Replacements in a minibinder against a Paraglaciecola PBP domain-containing protein

Target, the PBP domain-containing protein from Paraglaciecola: MHNIHRIGYRFAFALVMLFCANLTYAEQPQVQVIVNNNVNVTTLSESSVRWIFSMRQTTWQDGSAIKVYVLSKQTPAHQHFCKNVLSMFPYQLERMWNKLAYSGLGEKPILVSDSQEMLNMISQEPGAIGYVFSTSLPPGAHAVRIVKEG

Starting binder, 70 residues: SEEELMKVLELIFSPEFDKVLEQFFKENPYLKNAFEKFMRTGGKDEEEIYAMLYMFQELYEYLKKYLKNQ

Modelled complex:
Amino acid sequence: MHNIHRIGYRFAFALVMLFCANLTYAEQPQVQVIVNNNVNVTTLSESSVRWIFSMRQTTWQDGSAIKVYVLSKQTPAHQHFCKNVLSMFPYQLERMWNKLAYSGLGEKPILVSDSQEMLNMISQEPGAIGYVFSTSLPPGAHAVRIVKEG
Amino acid sequence: SEEELMKVLELIFSPEFDKVLEQFFKENPYLKNAFEKFMRTGGKDEEEIYAMLYMFQELYEYLKKYLKNQ
């Protein structure tokens, strides 16, 4: 029993690995940073995204409030976002949020349960920013390109 | 590279792969949970599919790193 299951899943893993090795960079899964359409921003630097999601930057350039939405740390999208966009471990980010909340110096971001709730909240809330794996965006939200700072 | 991919494929079919995969999941419990969810549901939406692709890309990088450290 174990040997048959072990061989079968190895074939499946090998097939998926071959498929993934043939993907171009543009076809690989990536988390998109998204904002409400009322946010007149199409690009953000890596450092700006880090400041925003660490709750250290609380206003857009026009002075309007930034509303930060995050997925649960148990989601792969959150793990990918922290690692590949923020260059942080999820626990580091959560500790920063907890310190802000305990000290009264800031608020924690708003937690959503899944990508559907994220898309809904970002499309409906002025000033909102969040992230999803999905490439399909509702009419009220748009993707923001992250610019590397060399 | 093609050479790295062939070595990874050889590792997947080797006797040690079960232990290497187990360690990968211990280090990445959220990817393990995503894999188990995908196995139960068959990938019901775009997010589950992307999460699984992400898991396999992370595994590929992990296996390449494992092979370099041998």

All structures and binding effects described here were computed, and none was tested by experiment.

1. Gln57→Leu, in the binder's fourth helix, was predicted to boost binding. The glutamine had rested against target Pro29, whereas leucine also reached Cys20 and Gln28. Binder Leu53 and Tyr60 picked up contacts with target Leu23 and Ala21, respectively. A nonpolar side chain probably suited this largely hydrophobic patch better than an amide, which is costly to bury without hydrogen-bond partners. This mutant became the working design.

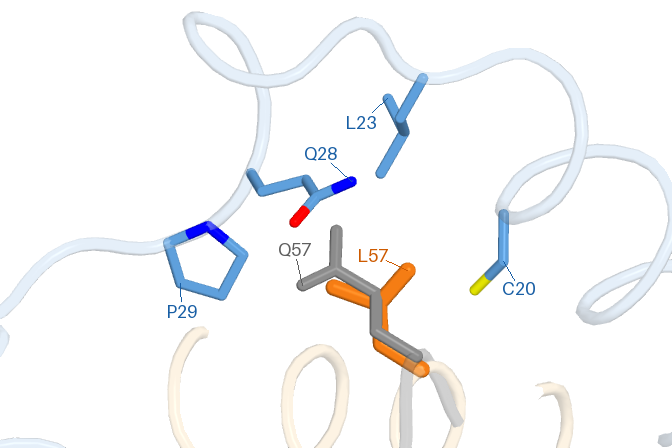
Gln57→Leu beside target Cys20, Leu23, Gln28 and Pro29, with the old side chain gray, the new one orange and target residues blue. In every panel, a dashed line is a polar contact in that particular model; only those that persist from model to model count as bonds in the text.

2. With Leu9→Phe + Asp18→Glu + Tyr30→Trp, predicted affinity decreased. The new aromatic residues in helices 1 and 3 kept their predecessors' partners: target Ala14 and Leu18 for Phe9, and Gln74 and Gln79 for Trp30. In helix 2, Glu18 retained the salt bridge to target Arg6 but lost the one to Arg10 and the hydrogen bond to Tyr9. The longer acid may have fitted that polar cluster poorly, although its effect was not isolated.

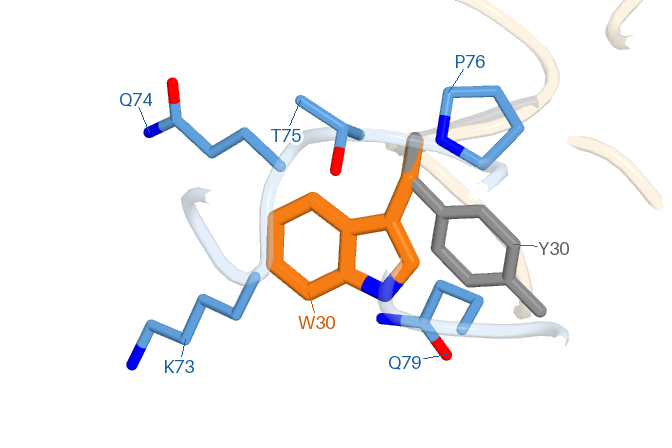
Tyr30→Trp with target Lys73, Gln74, Thr75, Pro76 and Gln79.

3. Phe13→Gln + Tyr54→Phe + Leu57→Gln was inferior to the working design by the score. At binder position 13, in helix 1, glutamine kept target Ala14 but gave up Arg10 and Phe11. Phe54, in helix 4, held target His80 and exchanged Pro76 and Phe133 for Gln79. Gln57 left target Cys20 and only grazed Gln28 and Pro29. Undoing the first mutant's replacement plausibly contributed, but the other changes could also have mattered.

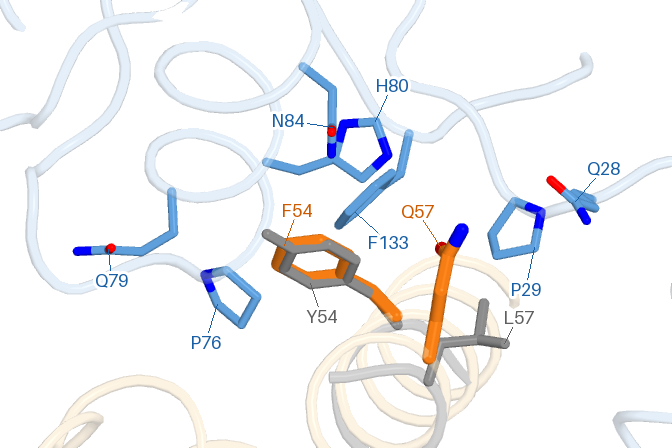
Tyr54→Phe and Leu57→Gln with target Gln28, Pro29, Pro76, Gln79, His80 and Phe133.

4. Ile12→Pro, in helix 1, was predicted to diminish binding. Proline kept isoleucine's contacts with target Arg10, Phe13, Ala14 and Met17 and added a backbone hydrogen bond to Arg10. Further up the helix, however, binder Leu5 lost target Leu18 and Ala21. Proline lacks the amide hydrogen used in helical bonding, so it may have disturbed how this helix lay against the target.

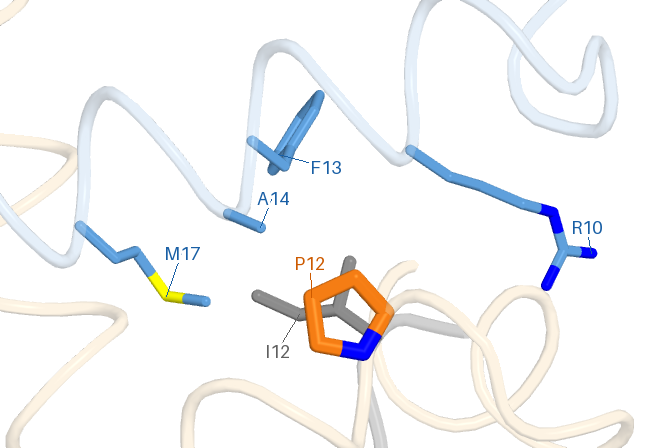
Ile12→Pro with target Arg10, Phe13, Ala14 and Met17.

5. Predicted affinity increased with Tyr30→Thr, in helix 3. Tyrosine had lain against target Gln74 and Gln79, while threonine contacted the consecutive residues Gln74, Thr75 and Pro76. A compact side chain perhaps nestled more easily where this target loop enters a helix, a reading consistent with tryptophan having found no new partners there. Thr30 was carried into the working design.

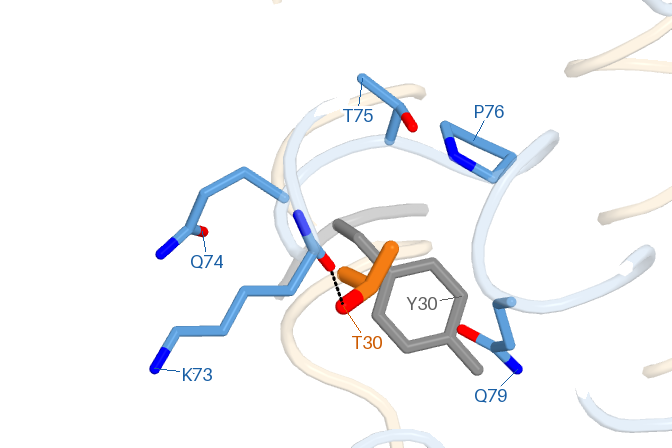
Tyr30→Thr with target Lys73, Gln74, Thr75, Pro76 and Gln79.

6. Ile12→Gly + Ala34→Glu + Tyr54→Leu was predicted to be severely damaging. No reliable bound arrangement emerged, so the new contacts could not be read. Glycine removed the side chain that had covered target Arg10, Phe13, Ala14 and Met17. Glutamate put a charge in helix 3 where alanine had met target Pro76, and leucine replaced the ring beside target His80 and Phe133. Any of these could have been responsible.

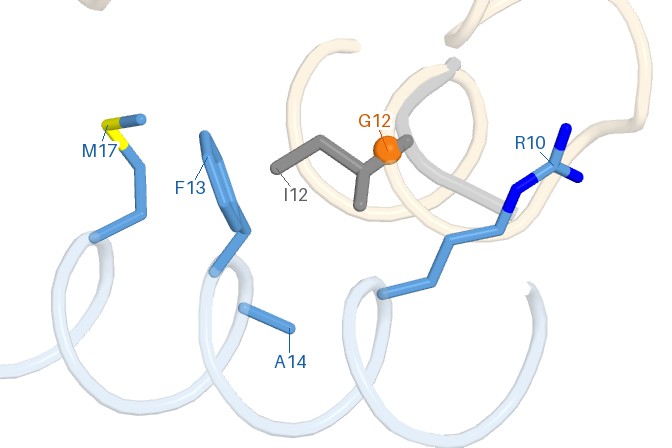
Ile12→Gly, laid onto the working design's pose, with target Arg10, Phe13, Ala14 and Met17.

7. Phe13→Ile + Leu31→His + Tyr50→Asn proved superior by the score. Binder Ile13 kept only target Phe11, and His31, in helix 3, merely brushed target Gln79 where leucine had contacted Pro76. In helix 4, Asn50 gave up tyrosine's packing against target Ser134 and Thr135, stayed against Pro29 and Phe133, and formed a hydrogen bond to the Phe133 backbone. Binder Phe56 also reached target Cys20. The new bond was a plausible benefit, since a short amide suits exposed loop backbone, but no replacement was tested alone. All three entered the working design.

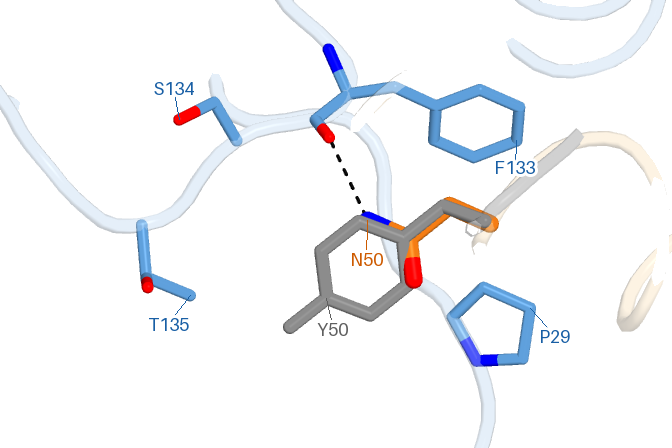
Tyr50→Asn with target Pro29, Phe133, Ser134 and Thr135.

8. Ile12→Pro, made this time in the updated working design, was predicted to diminish binding sharply. Of isoleucine's partners, proline retained only target Ala14, and binder Leu5 again lost target Ala21. The penalty exceeded that in mutant 4, suggesting that the intervening replacements had left the interface less able to accommodate a distorted first helix.

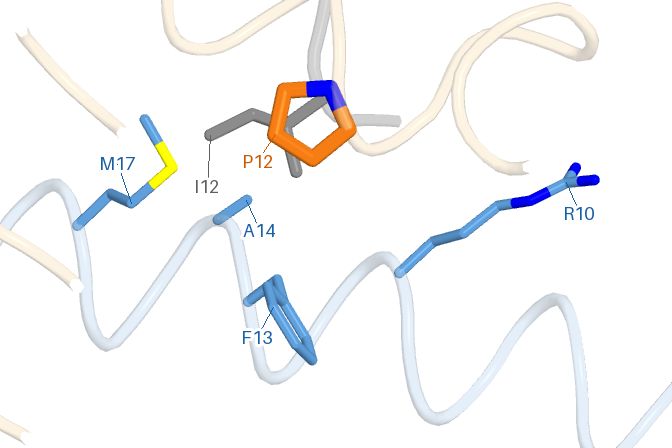
Ile12→Pro with target Arg10, Phe13, Ala14 and Met17.

9. Ile12→Tyr caused a large decrease in predicted affinity. The complex could not be modeled with confidence, leaving no new contacts to inspect. Isoleucine had sat among Arg10, Phe13, Ala14 and Met17 on a target helix, a space that may have been too tight for a long, rigid phenol.

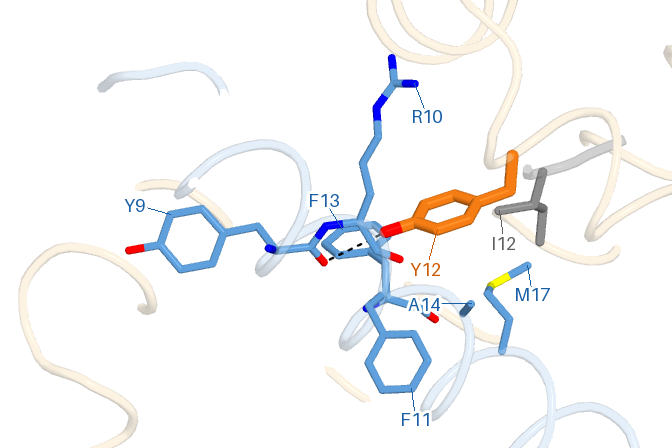
Ile12→Tyr with target Tyr9, Arg10, Phe11, Phe13, Ala14 and Met17.

10. By the score, Ile12→Phe was far inferior. The ring contacted target Phe13, Ala14 and Met17 but not Arg10. Binder Leu9 and Phe56 both lost target Met17, and Leu5 shifted from target Ala21 to Leu18. The bulkier residue apparently upset the packing of its neighbors. Taken with proline and tyrosine, this suggested that position 12 depended on isoleucine's shape as well as its hydrophobicity.

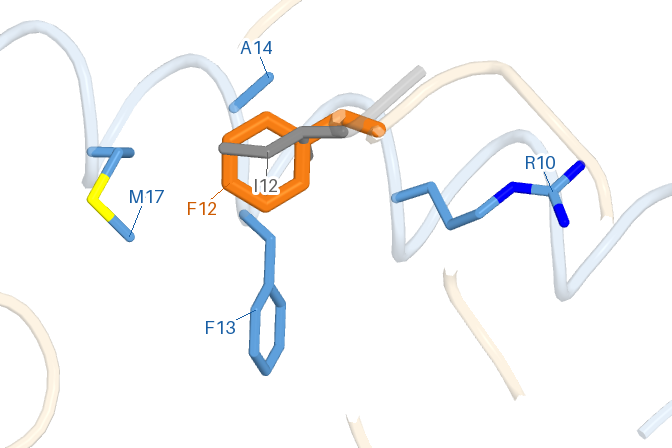
Ile12→Phe with target Arg10, Phe13, Ala14 and Met17.

11. Phe56→Thr, in helix 4, was predicted to be highly damaging. Phenylalanine had spanned target Phe13, Val16, Met17 and Cys20, a nonpolar stripe along one helix face. With threonine, the binder's placement became uncertain. A small, partly polar side chain presumably could not cover that stripe.

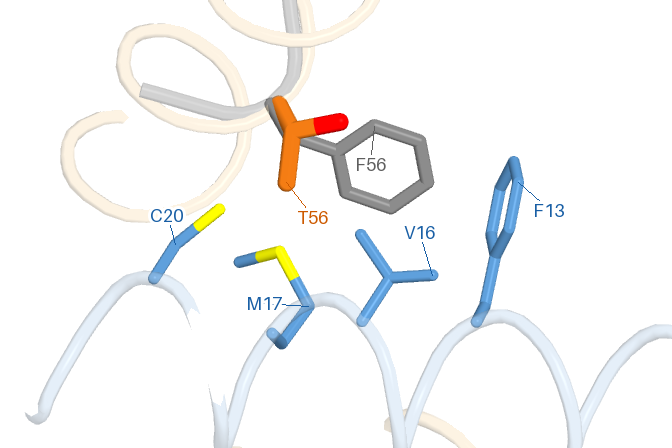
Phe56→Thr with target Phe13, Val16, Met17 and Cys20.

12. Predicted affinity decreased steeply with Asp18→Ser + Leu57→Arg + Tyr60→Leu. No dependable model of the complex resulted. Serine removed the charge that had paired with target Arg6 and Arg10, and arginine brought a charge to the patch around target Cys20 and Pro29. Leucine replaced the helix 4 ring that had lain over target Met17 and Ala21. Their separate contributions remained unknown.

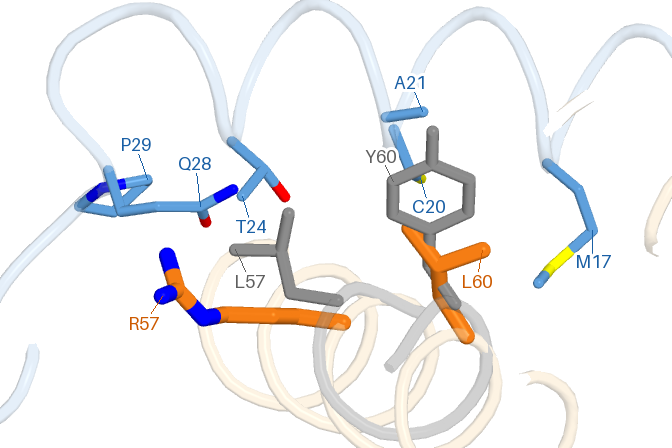
Leu57→Arg and Tyr60→Leu with target Met17, Cys20, Ala21, Thr24, Gln28 and Pro29.

13. Glu46→Pro, early in helix 4, was predicted to diminish binding. Glutamate had hydrogen-bonded to target Ser134 and Thr135, including the Thr135 backbone. Proline, with no polar side-chain group, made only glancing contact with Thr135, and binder Asn50 lost its bond to the target Phe133 backbone. The glutamate seemed to help hold this target loop against the binder.

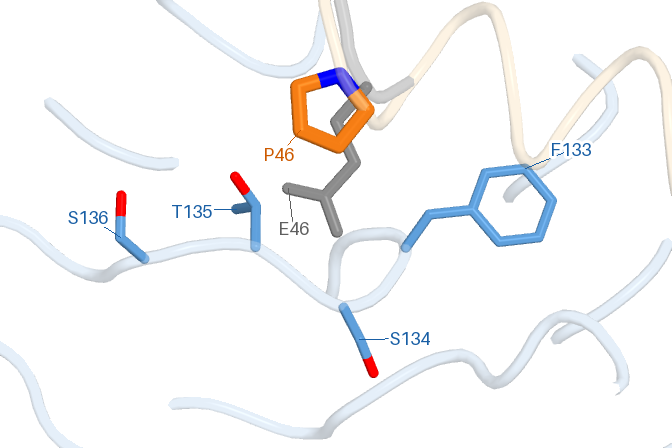
Glu46→Pro with target Phe133, Ser134, Thr135 and Ser136.

14. Leu53→Gln, also in helix 4, was inferior by the score. Glutamine kept leucine's contact with target Pro29 and added Cys20, so lost contacts did not explain the result. As at neighboring binder position 57, an amide may have been a poorer match than leucine for these nonpolar surroundings.

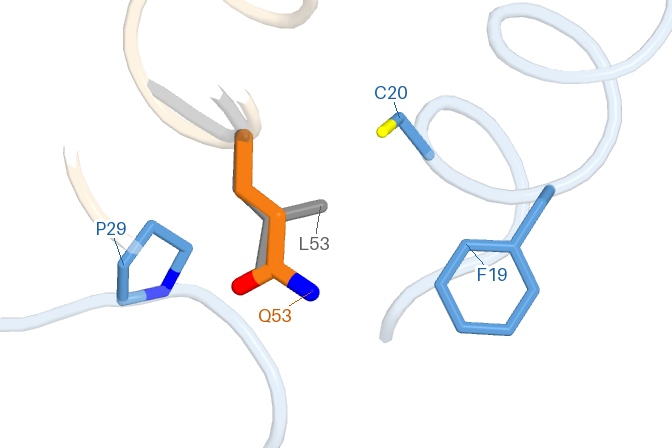
Leu53→Gln with target Phe19, Cys20 and Pro29.

15. Ala51→Gly, in the same helix, was predicted to be tolerated, with essentially no change in binding. Alanine's methyl group had rested on target Pro76, whereas glycine came only marginally within reach of Pro76 and Phe133. That packing apparently contributed little. The working design kept alanine.

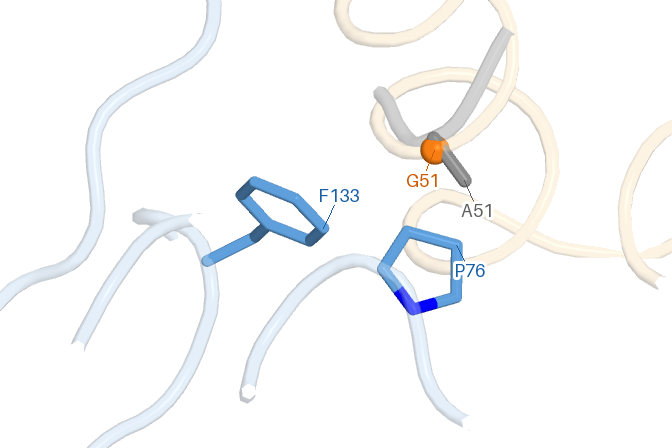
Ala51→Gly with target Pro76 and Phe133.

16. Glu47→Arg was predicted to diminish binding greatly. This helix 4 glutamate had hydrogen-bonded to target Ser115, and the arginine mutant could not be placed reliably on the target. The replacement reversed the charge, lengthened the side chain and exchanged a hydrogen-bond acceptor for a donor, any of which might have spoiled the fit.

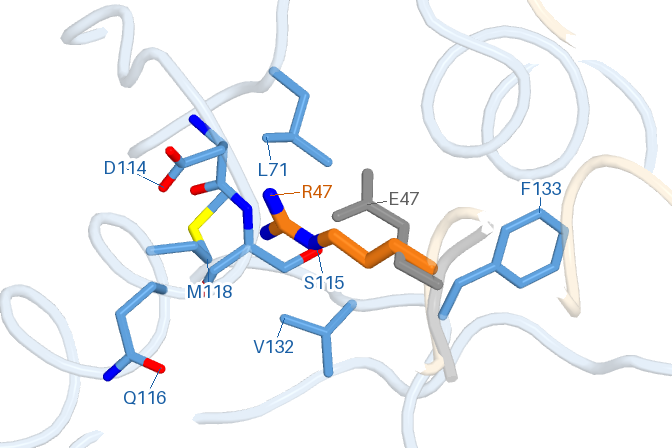
Glu47→Arg, laid onto the working design's pose, with target Asp114, Ser115, Gln116, Val132 and Phe133.

17. With Glu46→Thr, predicted affinity decreased. Threonine only skimmed target Ser134 and Thr135, forming none of glutamate's hydrogen bonds, and the bond from binder Asn50 to the target Phe133 backbone disappeared again. Since threonine and proline led to the same losses, the position probably needed glutamate's reach and carboxylate, for which a short hydroxyl side chain was no substitute.

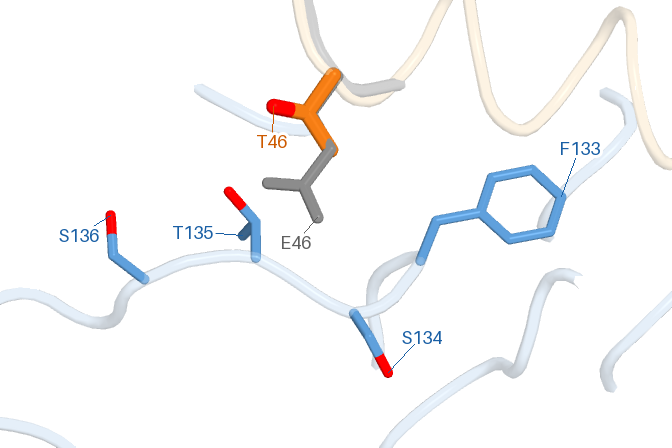
Glu46→Thr with target Phe133, Ser134, Thr135 and Ser136.

The best design overall was mutant 7, carrying Phe13→Ile + Tyr30→Thr + Leu31→His + Tyr50→Asn + Gln57→Leu. It was far superior to the starting binder by the score, and its interface was modeled with confidence.

Final binder: SEEELMKVLELIISPEFDKVLEQFFKENPTHKNAFEKFMRTGGKDEEEINAMLYMFLELYEYLKKYLKNQ

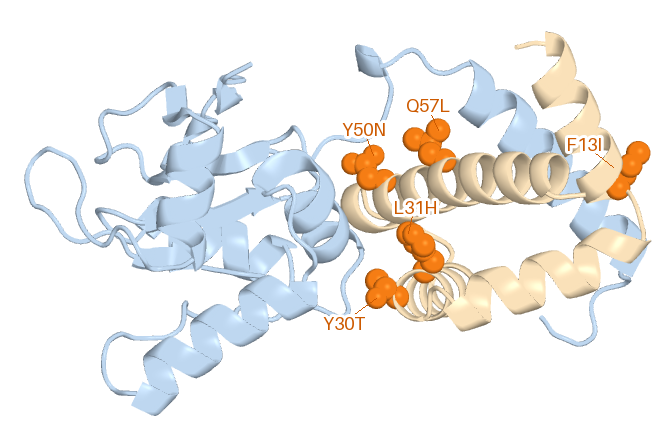
The final complex, with the target pale blue, the binder pale orange and side chains that differ from the start as orange spheres.

For this target, the predictions favored well-fitted hydrophobic side chains over the helix face from Phe13 to Cys20 and over nearby Pro29. On the binder, that meant isoleucine at 12, a large nonpolar ring at 56, and leucine rather than glutamine at 53 and 57. Compact threonine was preferred at binder position 30, beside target Gln74 to Pro76, while position 51 accepted alanine or glycine.

Among polar contacts, the predictions favored binder Glu46 bonding to target Ser134 and Thr135, and Glu47 bonding to target Ser115. Support for binder Asn50 against the target Phe133 backbone, Asp18 against target Arg6 and Arg10, and tyrosines at 54 and 60 came only from combined replacements and was less certain. The changes to avoid, by these predictions, were proline or aromatic rings at binder position 12, a small polar residue at 56, short side chains at 46 and arginine at 47.